Substitution notes on an 83-residue minibinder for a DUF4168 domain-containing protein

The target was a DUF4168 domain-containing protein from an unclassified Aquisalimonas, a family named for a domain of unknown function. The sequence used may be only one domain of the full protein. The effects on binding described here, like the structures, are best read as reasonable guesses from a structure prediction model; nothing was measured.

Target sequence: MGTNAAEPAEDVFGDDVTLEAFSQAYAGVERVRQQYAPAIEQAESRQQRRQLMHQAHRDMREVIEAEGLTLGGYSRASLAVKEDPELKRDVRDLVEANR

Starting binder: DILERLIIAMEDTAVAIIRAAARGGAGAREVRRLKRRLRRLFRRHRREVARRRAATSSGDEQDALQEALDIARLIYNFVRDDY

Co-folded model of the target and the binder:
């Protein structure tokens, strides 16, 4: 199996992974990126930049898990949304509606 | 180990994207080049994980390989669409 094709949305989204939970996790991951990217850009050493990147990944994981998702579930949902323009719009709409 | 080297290369590439993007229009061509490199590294990592998953019957190794894939996707998604 292991190809690059995304799973169909009906196979990814269901009782365990809802579009609403994914959309909240997606917004939280965006906030983590916004928080860490300037610090990574301004850091003067390669070691500090890598440490900031590792910490950003930990915070992203915490945000995802706070919405009840596993990292794997989030990753599969992210790929499915990337491959489906209608889902991508739905996620954007949910993020905006839940502000 | 090739999976470890690929993760390090992906992290370095993601940092480079962030730094190039900070230069705005002056860095835009380099951002596009680095995104193509990151995508290639991600595909190589995914392919190697798939090869190892097919070669093992160990449940513990299957779980570790899935975790490695999930981490690689977080690196990729960190810079995917916003730079």
């Amino acid at each position: 199996m292991g190809t690059n094709a995304a799973e169909p949305a009906e196979d990814v989204f269901g009782d365990d992974v809802t579009l609403e939970a994914f959309s909240q996790a997606y917004a939280g991951v965006e906030r983590v990126r916004q928080q860490y990217a300037p610090a990574i850009e301004q850091a003067e050493s390669r070691q500090q930049r890598r440490q900031l990147m590792h910490q950003a990944h930990r915070d992203m994981r915490e945000v995802i898990e706070a919405e009840g998702l596993t990292l794997g579930g989030y990753s599969r949902a992210s790929l499915a949304v990337k491959e489906d323009p209608e889902l991508k719009r739905d996620v954007r709409d949910l993020v905006e509606a839940n502000r | 180990d090739i999976l470890e080297r690929l993760i390090i290369a992906m992290e370095d590439t993601a940092v480079a994207i962030i730094r190039a993007a900070a230069r705005g229009g002056a860095g835009a061509r380099e951002v596009r080049r680095l995104k193509r490199r990151l995508r290639r590294l991600f595909r190589r990592h995914r392919r190697e994980v798939a090869r190892r998953r097919a070669a093992t019957s160990s449940g513990d190794e299957q779980d570790a390989l899935q975790e490695a894939l999930d981490i690689a996707r977080l690196i990729y998604n960190f810079v995917r669409d916003d730079y």

The starting binder lay against a largely helical surface of the target, using its first helix, its third helix and the short tail that follows. On the first helix, Glu11 was modelled in a salt bridge with target Arg50 and a hydrogen bond to target His54, while Asp12 paired with target Arg46. Further along, Val15, Ile18 and Ala22 lined up against target residues that included Ile40 and Glu41. On the third helix, Glu67 paired with target Arg61, Asp70 and Leu74 met target Leu71, and Ile75 touched target His57. Phe78 filled a mostly nonpolar pocket formed by target Arg33, Ile40, Met53, Ala56 and Met60. In the tail, Asp82 bridged to target Arg33 but also sat near target Glu30, which carries the same charge. This design was the first parent, and each candidate was compared with the parent of the moment.

The first candidate carried V15M/I18Y, two substitutions on the binder's first helix. Its engagement with the target likely fades, and the parent was kept. In the parent, Val15 rested on target Ile40 and Arg49, and Ile18 on target Ala37, Ile40 and Glu41. The model did not settle on a trustworthy arrangement for the variant, so its new contacts cannot be read. Both new side chains are larger than the old ones, and crowding is a possible reason, though the pair does not show which substitution mattered.

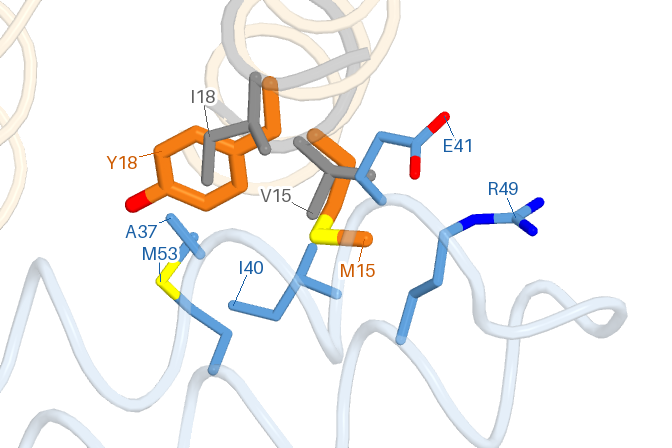
V15M/I18Y laid onto the earlier design's pose, with the old side chains in gray, the new ones in orange and target residues Ala37, Ile40, Glu41, Arg49 and Met53 in blue. Dashes in these pictures mark polar contacts in a single prediction; a bond that most other predictions lack is treated as absent in the text.

The next candidate carried F78Y, on the third helix. Predicted binding of the target deteriorated, and the parent stayed in place. Phe78 had been surrounded by target Arg33, Ile40, Met53, Ala56 and Met60. No dependable placement was obtained for Tyr78. Tyrosine keeps the aromatic ring but adds a polar hydroxyl, which probably suits this mostly nonpolar pocket less well.

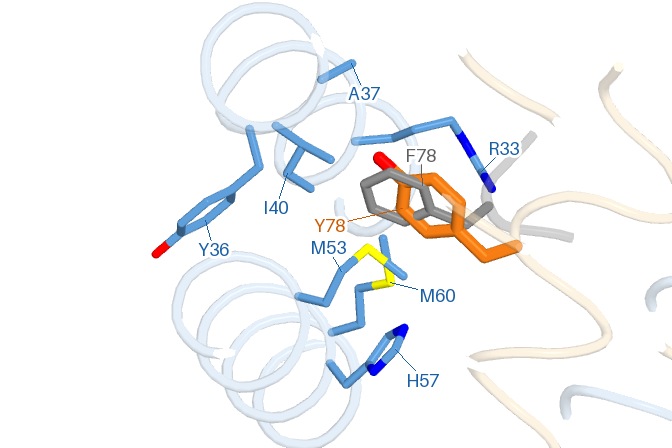
F78Y, shown with target residues Arg33, Tyr36, Ala37, Ile40, Met53, His57 and Met60.

The next candidate carried E11Q, on the first helix. Against the parent, it was predicted to be equivalent, and it was not carried forward. Glu11 had offered target Arg50 a salt bridge and target His54 a hydrogen bond. Gln11, which has no charge, kept only marginal contact with target Arg50, Met53 and His57. Losing both interactions at no predicted cost suggests that the charge at this position contributed little overall.

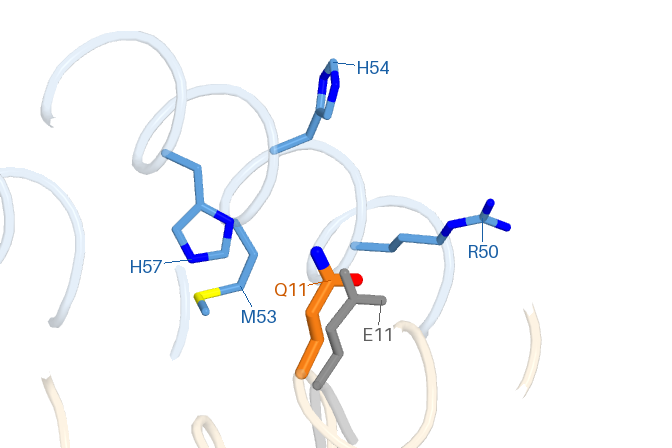
E11Q, shown with target residues Arg50, Met53, His54 and His57.

The next candidate carried D70E, on the third helix. Given this substitution, the model would expect essentially unaltered binding, and the parent was retained. Asp70 had touched target Leu71 and hydrogen-bonded to the backbone of target Gly72. Glu70 kept the first contact and lost the second. Nearby, Arg19 gained contact with target Glu41 and Leu74 with target His57, while Arg73 let go of target Ser75. The negative charge was preserved, and the small gains and losses may simply have offset one another.

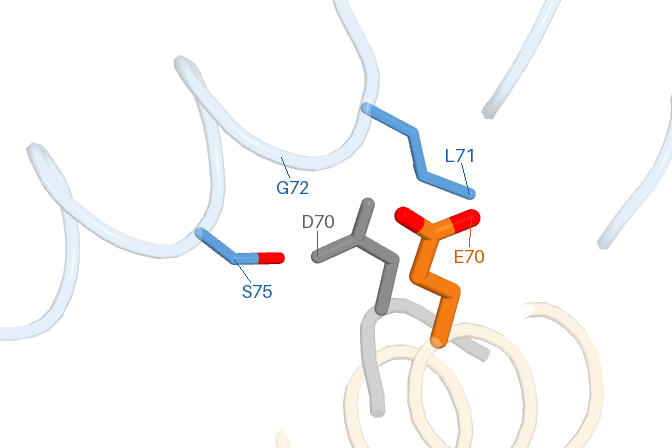
D70E, shown with target residues Leu71, Gly72 and Ser75.

The next candidate carried R73I, also on the third helix. Versus the parent, it was predicted to bind better, and it became the new parent. Arg73 had lain against target Ser75; Ile73 kept that contact and added target Leu79. An uncharged, nonpolar side chain is likely a better partner for that leucine. The tail shifted too: Tyr76 reached target Lys82 and Asp81 paired with target Lys88, while Asp82 no longer lay against target Arg33.

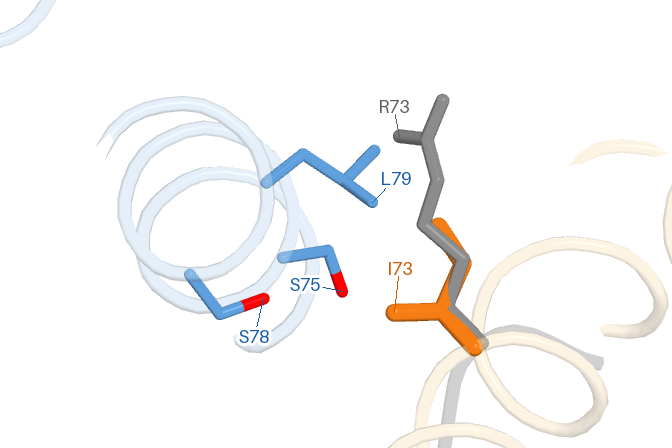
R73I, shown with target residues Ser75, Ser78 and Leu79.

The next candidate carried I2E, near the start of the first helix. Its engagement with the target likely remains steady, and the parent was unchanged. Neither Ile2 nor Glu2 made lasting contact with the target. That probably explains why even a change from nonpolar to charged made no clear difference.

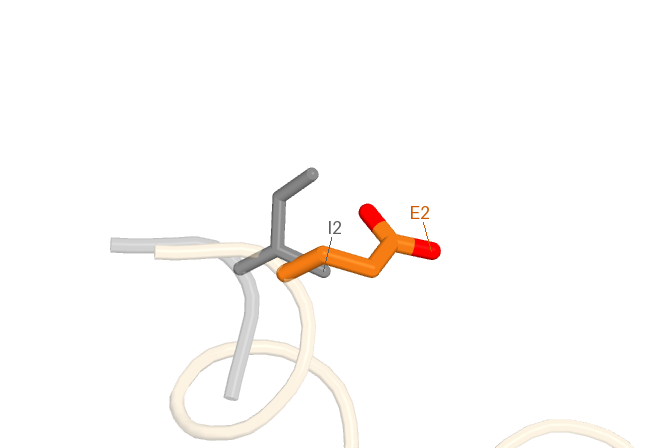
I2E, with no target residue close enough to be drawn.

The next candidate carried E11S, returning to the first helix. Binding of the target was predicted to improve, and this became the parent. Glu11 had still been paired with target Arg50, whereas Ser11 made no steady contact at all. Ile8 also lost its contact with target Arg50. Elsewhere, Leu74 gained target Arg61, Phe78 gained target Ala56, and the backbone of Asn77 hydrogen-bonded to target Arg33. The gain therefore did not come from new contacts at position 11. Together with E11Q, it suggests that the salt bridge was dispensable, perhaps because pairing the charges offered little net benefit.

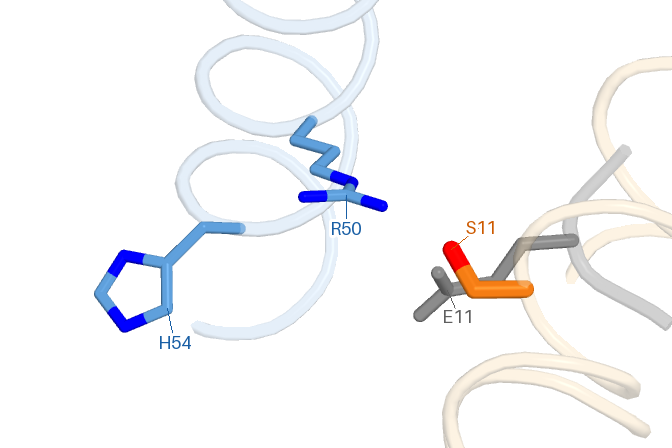
E11S, shown with target residues Arg50 and His54.

The next candidate carried D82L, in the tail after the third helix. Against the parent, it was predicted to be stronger, and it was carried forward. Asp82 had formed a salt bridge with target Arg33 while sitting close to the like-charged target Glu30. Leu82 still lay against Arg33 but gave up the salt bridge, and neighbouring Tyr83 lost its own contact with Arg33. Removing a negative charge from beside Glu30 is a plausible source of the gain.

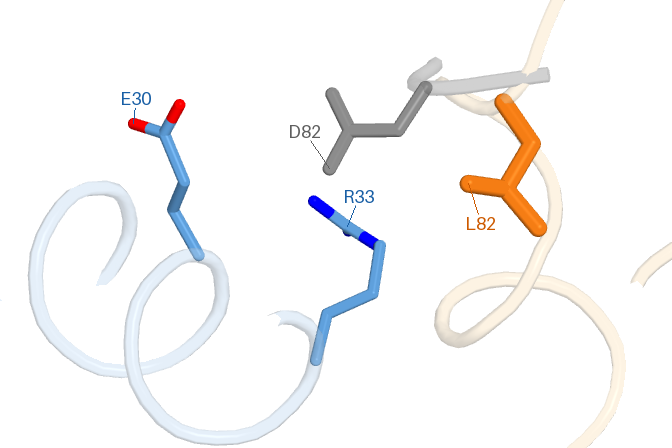
D82L, shown with target residues Glu30 and Arg33.

The next candidate carried R80T, in the same tail. Given this substitution, the model would expect greatly diminished binding, and the parent was kept. Arg80 had hydrogen-bonded to target Ser75 and Ser78; Thr80 hydrogen-bonded to target Lys82 instead. On the third helix, Asp70 lost a salt bridge with target Arg61, Ile73 lost target Leu71, and Leu74 lost target Arg61. Threonine is much shorter than arginine, so it probably could not cover the same stretch of the target.

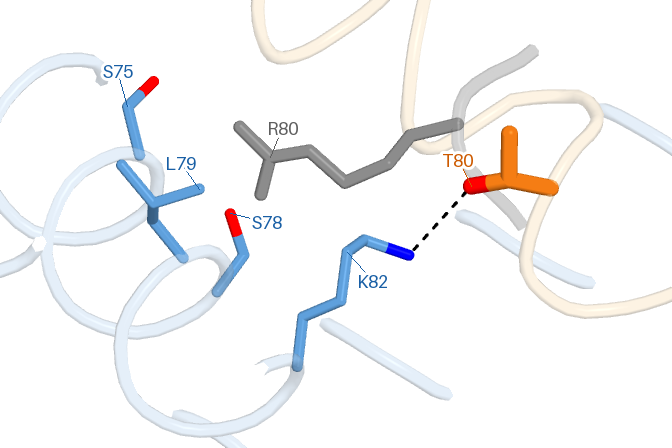
R80T, shown with target residues Ser75, Ser78, Leu79 and Lys82.

The next candidate carried R80F, at the same tail position. Versus the parent, it was predicted to bind about equally well, and the parent stayed. The hydrogen bonds from Arg80 to target Ser75 and Ser78 were gone, and Phe80 lay against target Lys82. Phe78 gained target Tyr36, and the backbone of Leu82 bonded to target Tyr26, while Leu82 and the backbone of Asn77 both lost target Arg33. Beside the R80T result, this suggests that side-chain size matters more here than positive charge.

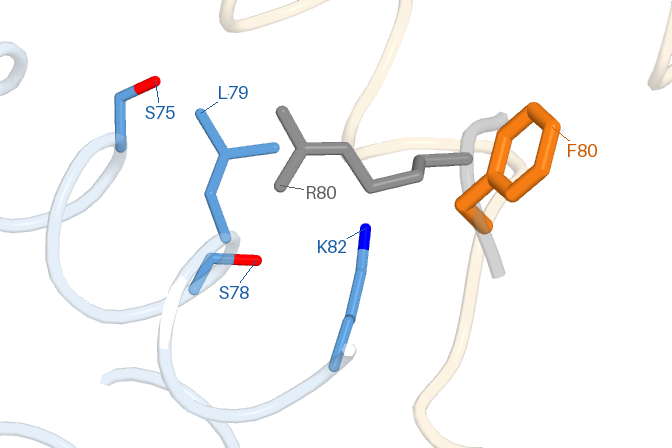
R80F, shown with target residues Ser75, Ser78, Leu79 and Lys82.

The next candidate carried E67Q/L74F, two substitutions on the third helix. Its engagement with the target likely fades sharply, and the parent was retained. Glu67 had bridged to target Arg61, and Leu74 had sat among target His57, Met60, Arg61 and Leu71. The model gave no reliable pose, so the replacement contacts are unknown. Glutamine removes a charge that faced an arginine, and phenylalanine is bulkier than leucine; either could have hurt, and the pair does not separate them.

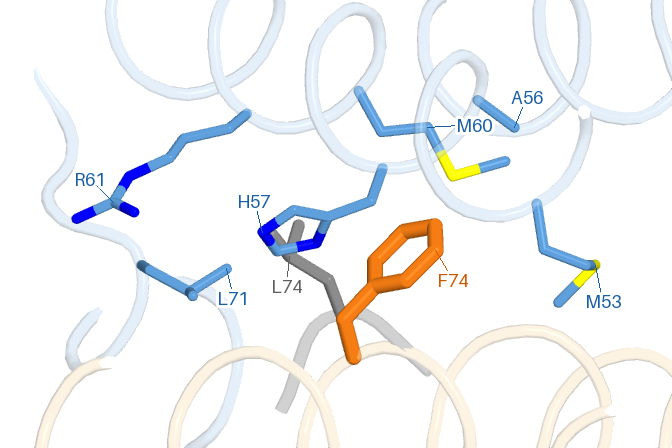
The L74F position, shown with target residues Met53, Ala56, His57, Met60, Arg61 and Leu71.

The next candidate carried L74E, on the third helix. Predicted binding of the target deteriorated badly, and the parent stayed. Leu74 had touched target His57, Met60, Arg61 and Leu71. Glu74 met target His54 and His57 instead, and the whole binder moved in the model. Asp12 found target Arg49 in the new pose, but Val15 lost target Ile40 and Ile18 lost target Ala37. A charged side chain is probably a poor replacement for a nonpolar one beside Met60 and Leu71.

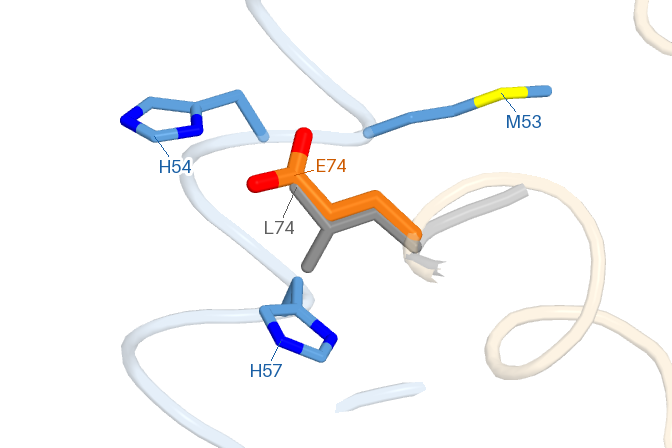
L74E, with the old binder laid onto the new pose and target residues Met53, His54 and His57 shown.

The next candidate carried I75T/D81I, one substitution on the third helix and one in the tail. Against the parent, it was predicted to be stronger, and it became the parent. Ile75 had lain against target His57; Thr75 formed a hydrogen bond with it. Asp81 had only grazed target Tyr26 and Arg33, while at Ile81 the backbone hydrogen-bonded to target Lys82. Phe78 also gained target Tyr36, and Leu82 moved from target Arg33 to target Phe22. Threonine's ability to hydrogen-bond with a histidine may have helped, but this candidate alone cannot divide the credit.

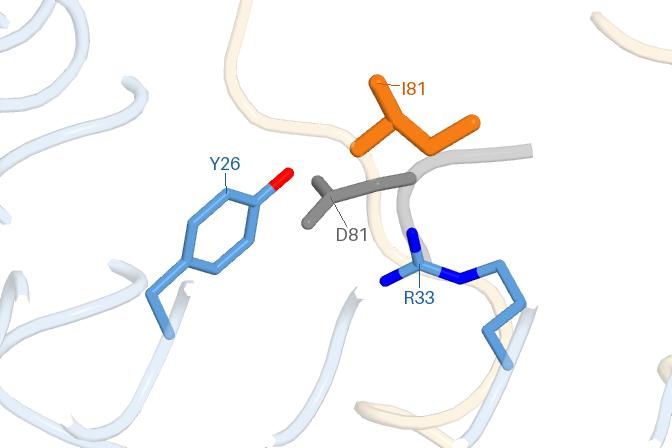
The D81I position, shown with target residues Tyr26 and Arg33.

The next candidate carried L74I/F78Y, both on the third helix. Given these substitutions, the model would expect much diminished binding, and the parent was kept. Leu74 had touched target His57, Met60 and Leu71, and Phe78 had filled its pocket while its backbone hydrogen-bonded to target Arg33. No credible pose emerged for the variant. The earlier F78Y result makes the added hydroxyl a likely contributor, but the pair leaves the share of L74I open.

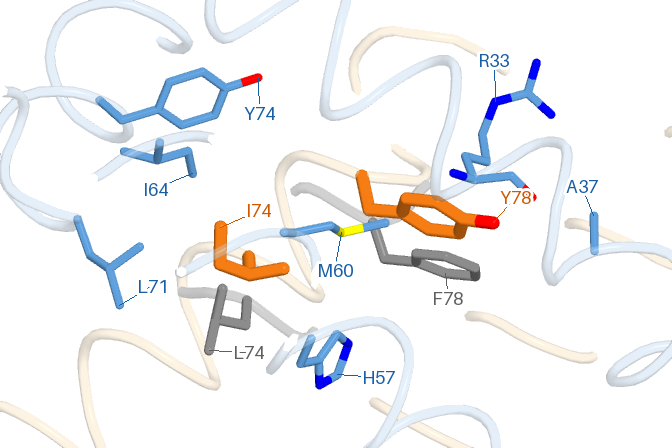
L74I/F78Y, shown with target residues Arg33, Ala37, His57, Met60, Ile64, Leu71 and Tyr74.

The next candidate carried F78L/R80K, on the third helix and in the tail. Versus the parent, it was predicted to bind about equally well, and it was not carried forward. Leu78 kept target Arg33, Met53, Ala56 and Met60 but lost target Val32, Tyr36 and Ile40. Lys80 held on to target Ser78 and Lys82, and its backbone still bonded to target Arg33. Leucine is nonpolar like phenylalanine, and lysine is long and positive like arginine, which may be why the pair was tolerated.

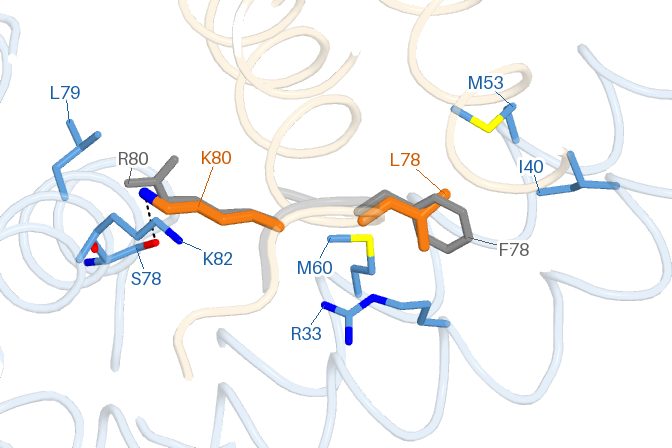
F78L/R80K, shown with target residues Arg33, Ile40, Met53, Met60, Ser78, Leu79 and Lys82.

The next candidate carried L74I alone, on the third helix. Its engagement with the target likely fades, and the parent remained. Ile74 kept target His57, Met60 and Leu71 and even added target Arg61, so its own contacts do not explain the loss. Phe78, however, lost target Tyr36 and Ile40. Isoleucine matches leucine in size and polarity but not in shape, and that difference may have disturbed the neighbouring fit.

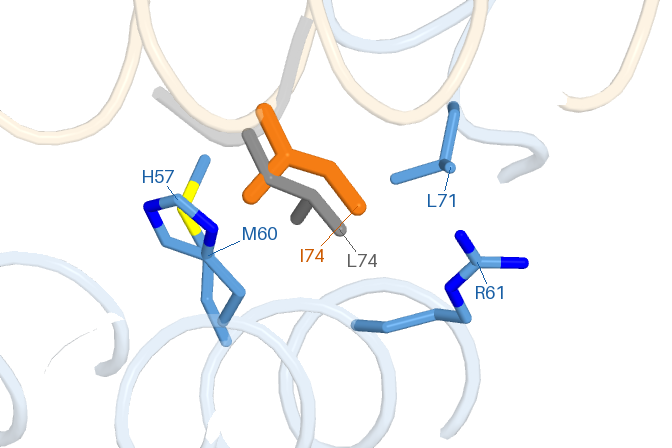
L74I, shown with target residues His57, Met60, Arg61 and Leu71.

The next candidate carried T75I, on the third helix, undoing one earlier substitution while keeping Ile81. Predicted binding of the target deteriorated severely, and the parent stayed. Thr75 had hydrogen-bonded to target His57; Ile75 could only lie against it. The pose moved, and Asp70 lost target Arg61 while Ile73 lost target Leu71. This supports a real share for Thr75 in the earlier predicted gain, probably through its polar contact with the histidine.

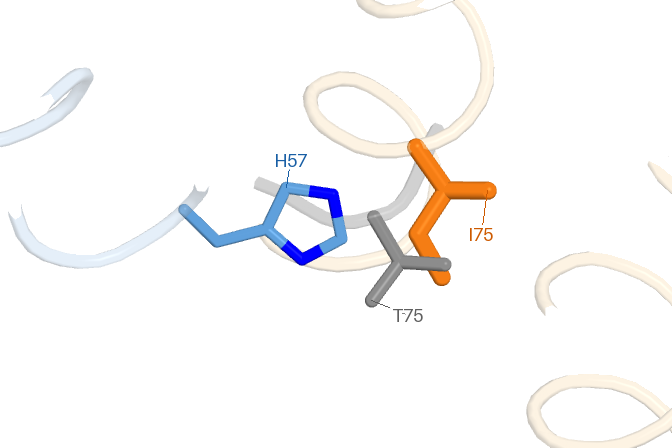
T75I, shown with target residue His57.

The next candidate carried N77D/I81R, at the end of the third helix and in the tail. Against the parent, it was predicted to be equivalent, and the parent was kept. Asp77 added a salt bridge with target Lys82 to contacts with target Tyr74 and Ser78, and Arg81 paired with target Glu30. Meanwhile Asp70 lost its salt bridge with target Arg61, Ile73 lost target Leu71, and Ile18 lost target Glu41. The new charge pairs may have been offset by those losses.

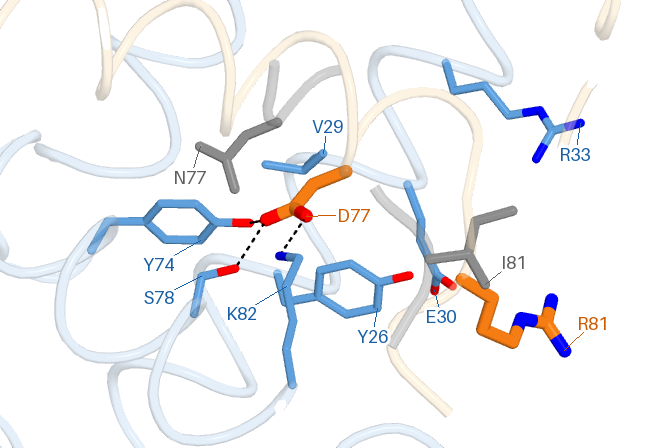
N77D/I81R, shown with target residues Tyr26, Val29, Glu30, Arg33, Tyr74, Ser78 and Lys82.

The best design overall was the parent established by I75T/D81I, which combines E11S, R73I, I75T, D81I and D82L. It was predicted to bind far better than the starting binder, and the model was confident in its interface.

Final binder: DILERLIIAMSDTAVAIIRAAARGGAGAREVRRLKRRLRRLFRRHRREVARRRAATSSGDEQDALQEALDIAILTYNFVRILY

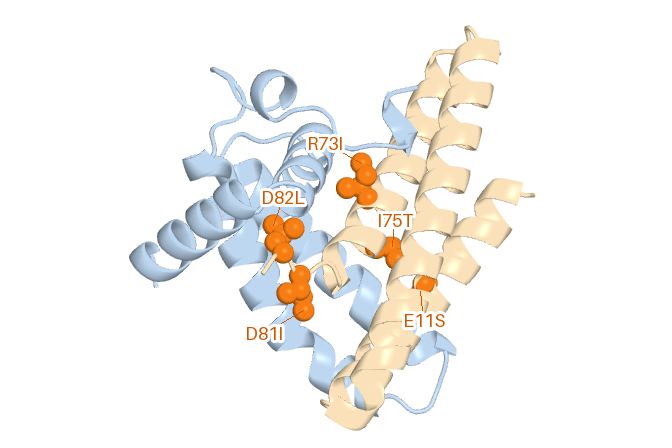
The whole final complex, with the target in pale blue, the binder in pale orange and the side chains that differ from the start as orange spheres.

Taken together, the predictions favor a binder whose third helix presents a nonpolar ridge to this target. Position 78 carries much of it and wants a nonpolar side chain: phenylalanine fits among target Val32, Tyr36, Ile40, Met53, Ala56 and Met60, leucine appeared tolerable when paired with R80K, and tyrosine is best avoided. Position 74 wants leucine specifically, since isoleucine was predicted to be weaker and glutamate much weaker; phenylalanine is doubtful, having been tried only alongside E67Q. Position 73 favors isoleucine over arginine near target Ser75, Leu71 and Leu79. Position 75 favors threonine, which can hydrogen-bond to target His57.

In the tail, position 80 favors a side chain with reach: arginine and phenylalanine served about equally, lysine was tolerated alongside F78L, and short threonine was not. Position 82 favors leucine over aspartate, and in the final model it sits against target Phe22, Tyr26, Val81 and Lys82. Position 81 is less certain, because both of its substitutions came with partners.

On the first helix, small serine at position 11 was preferred to a glutamate already paired with target Arg50, a reminder that a visible salt bridge need not be worth keeping. Val15 and Ile18 are best left alone, as enlarging both together was predicted to weaken binding. Asp70 can become glutamate without clear effect, and Asp12 and Ala22 were never varied, so their importance remains open. Position 2, away from the interface, offers little to gain.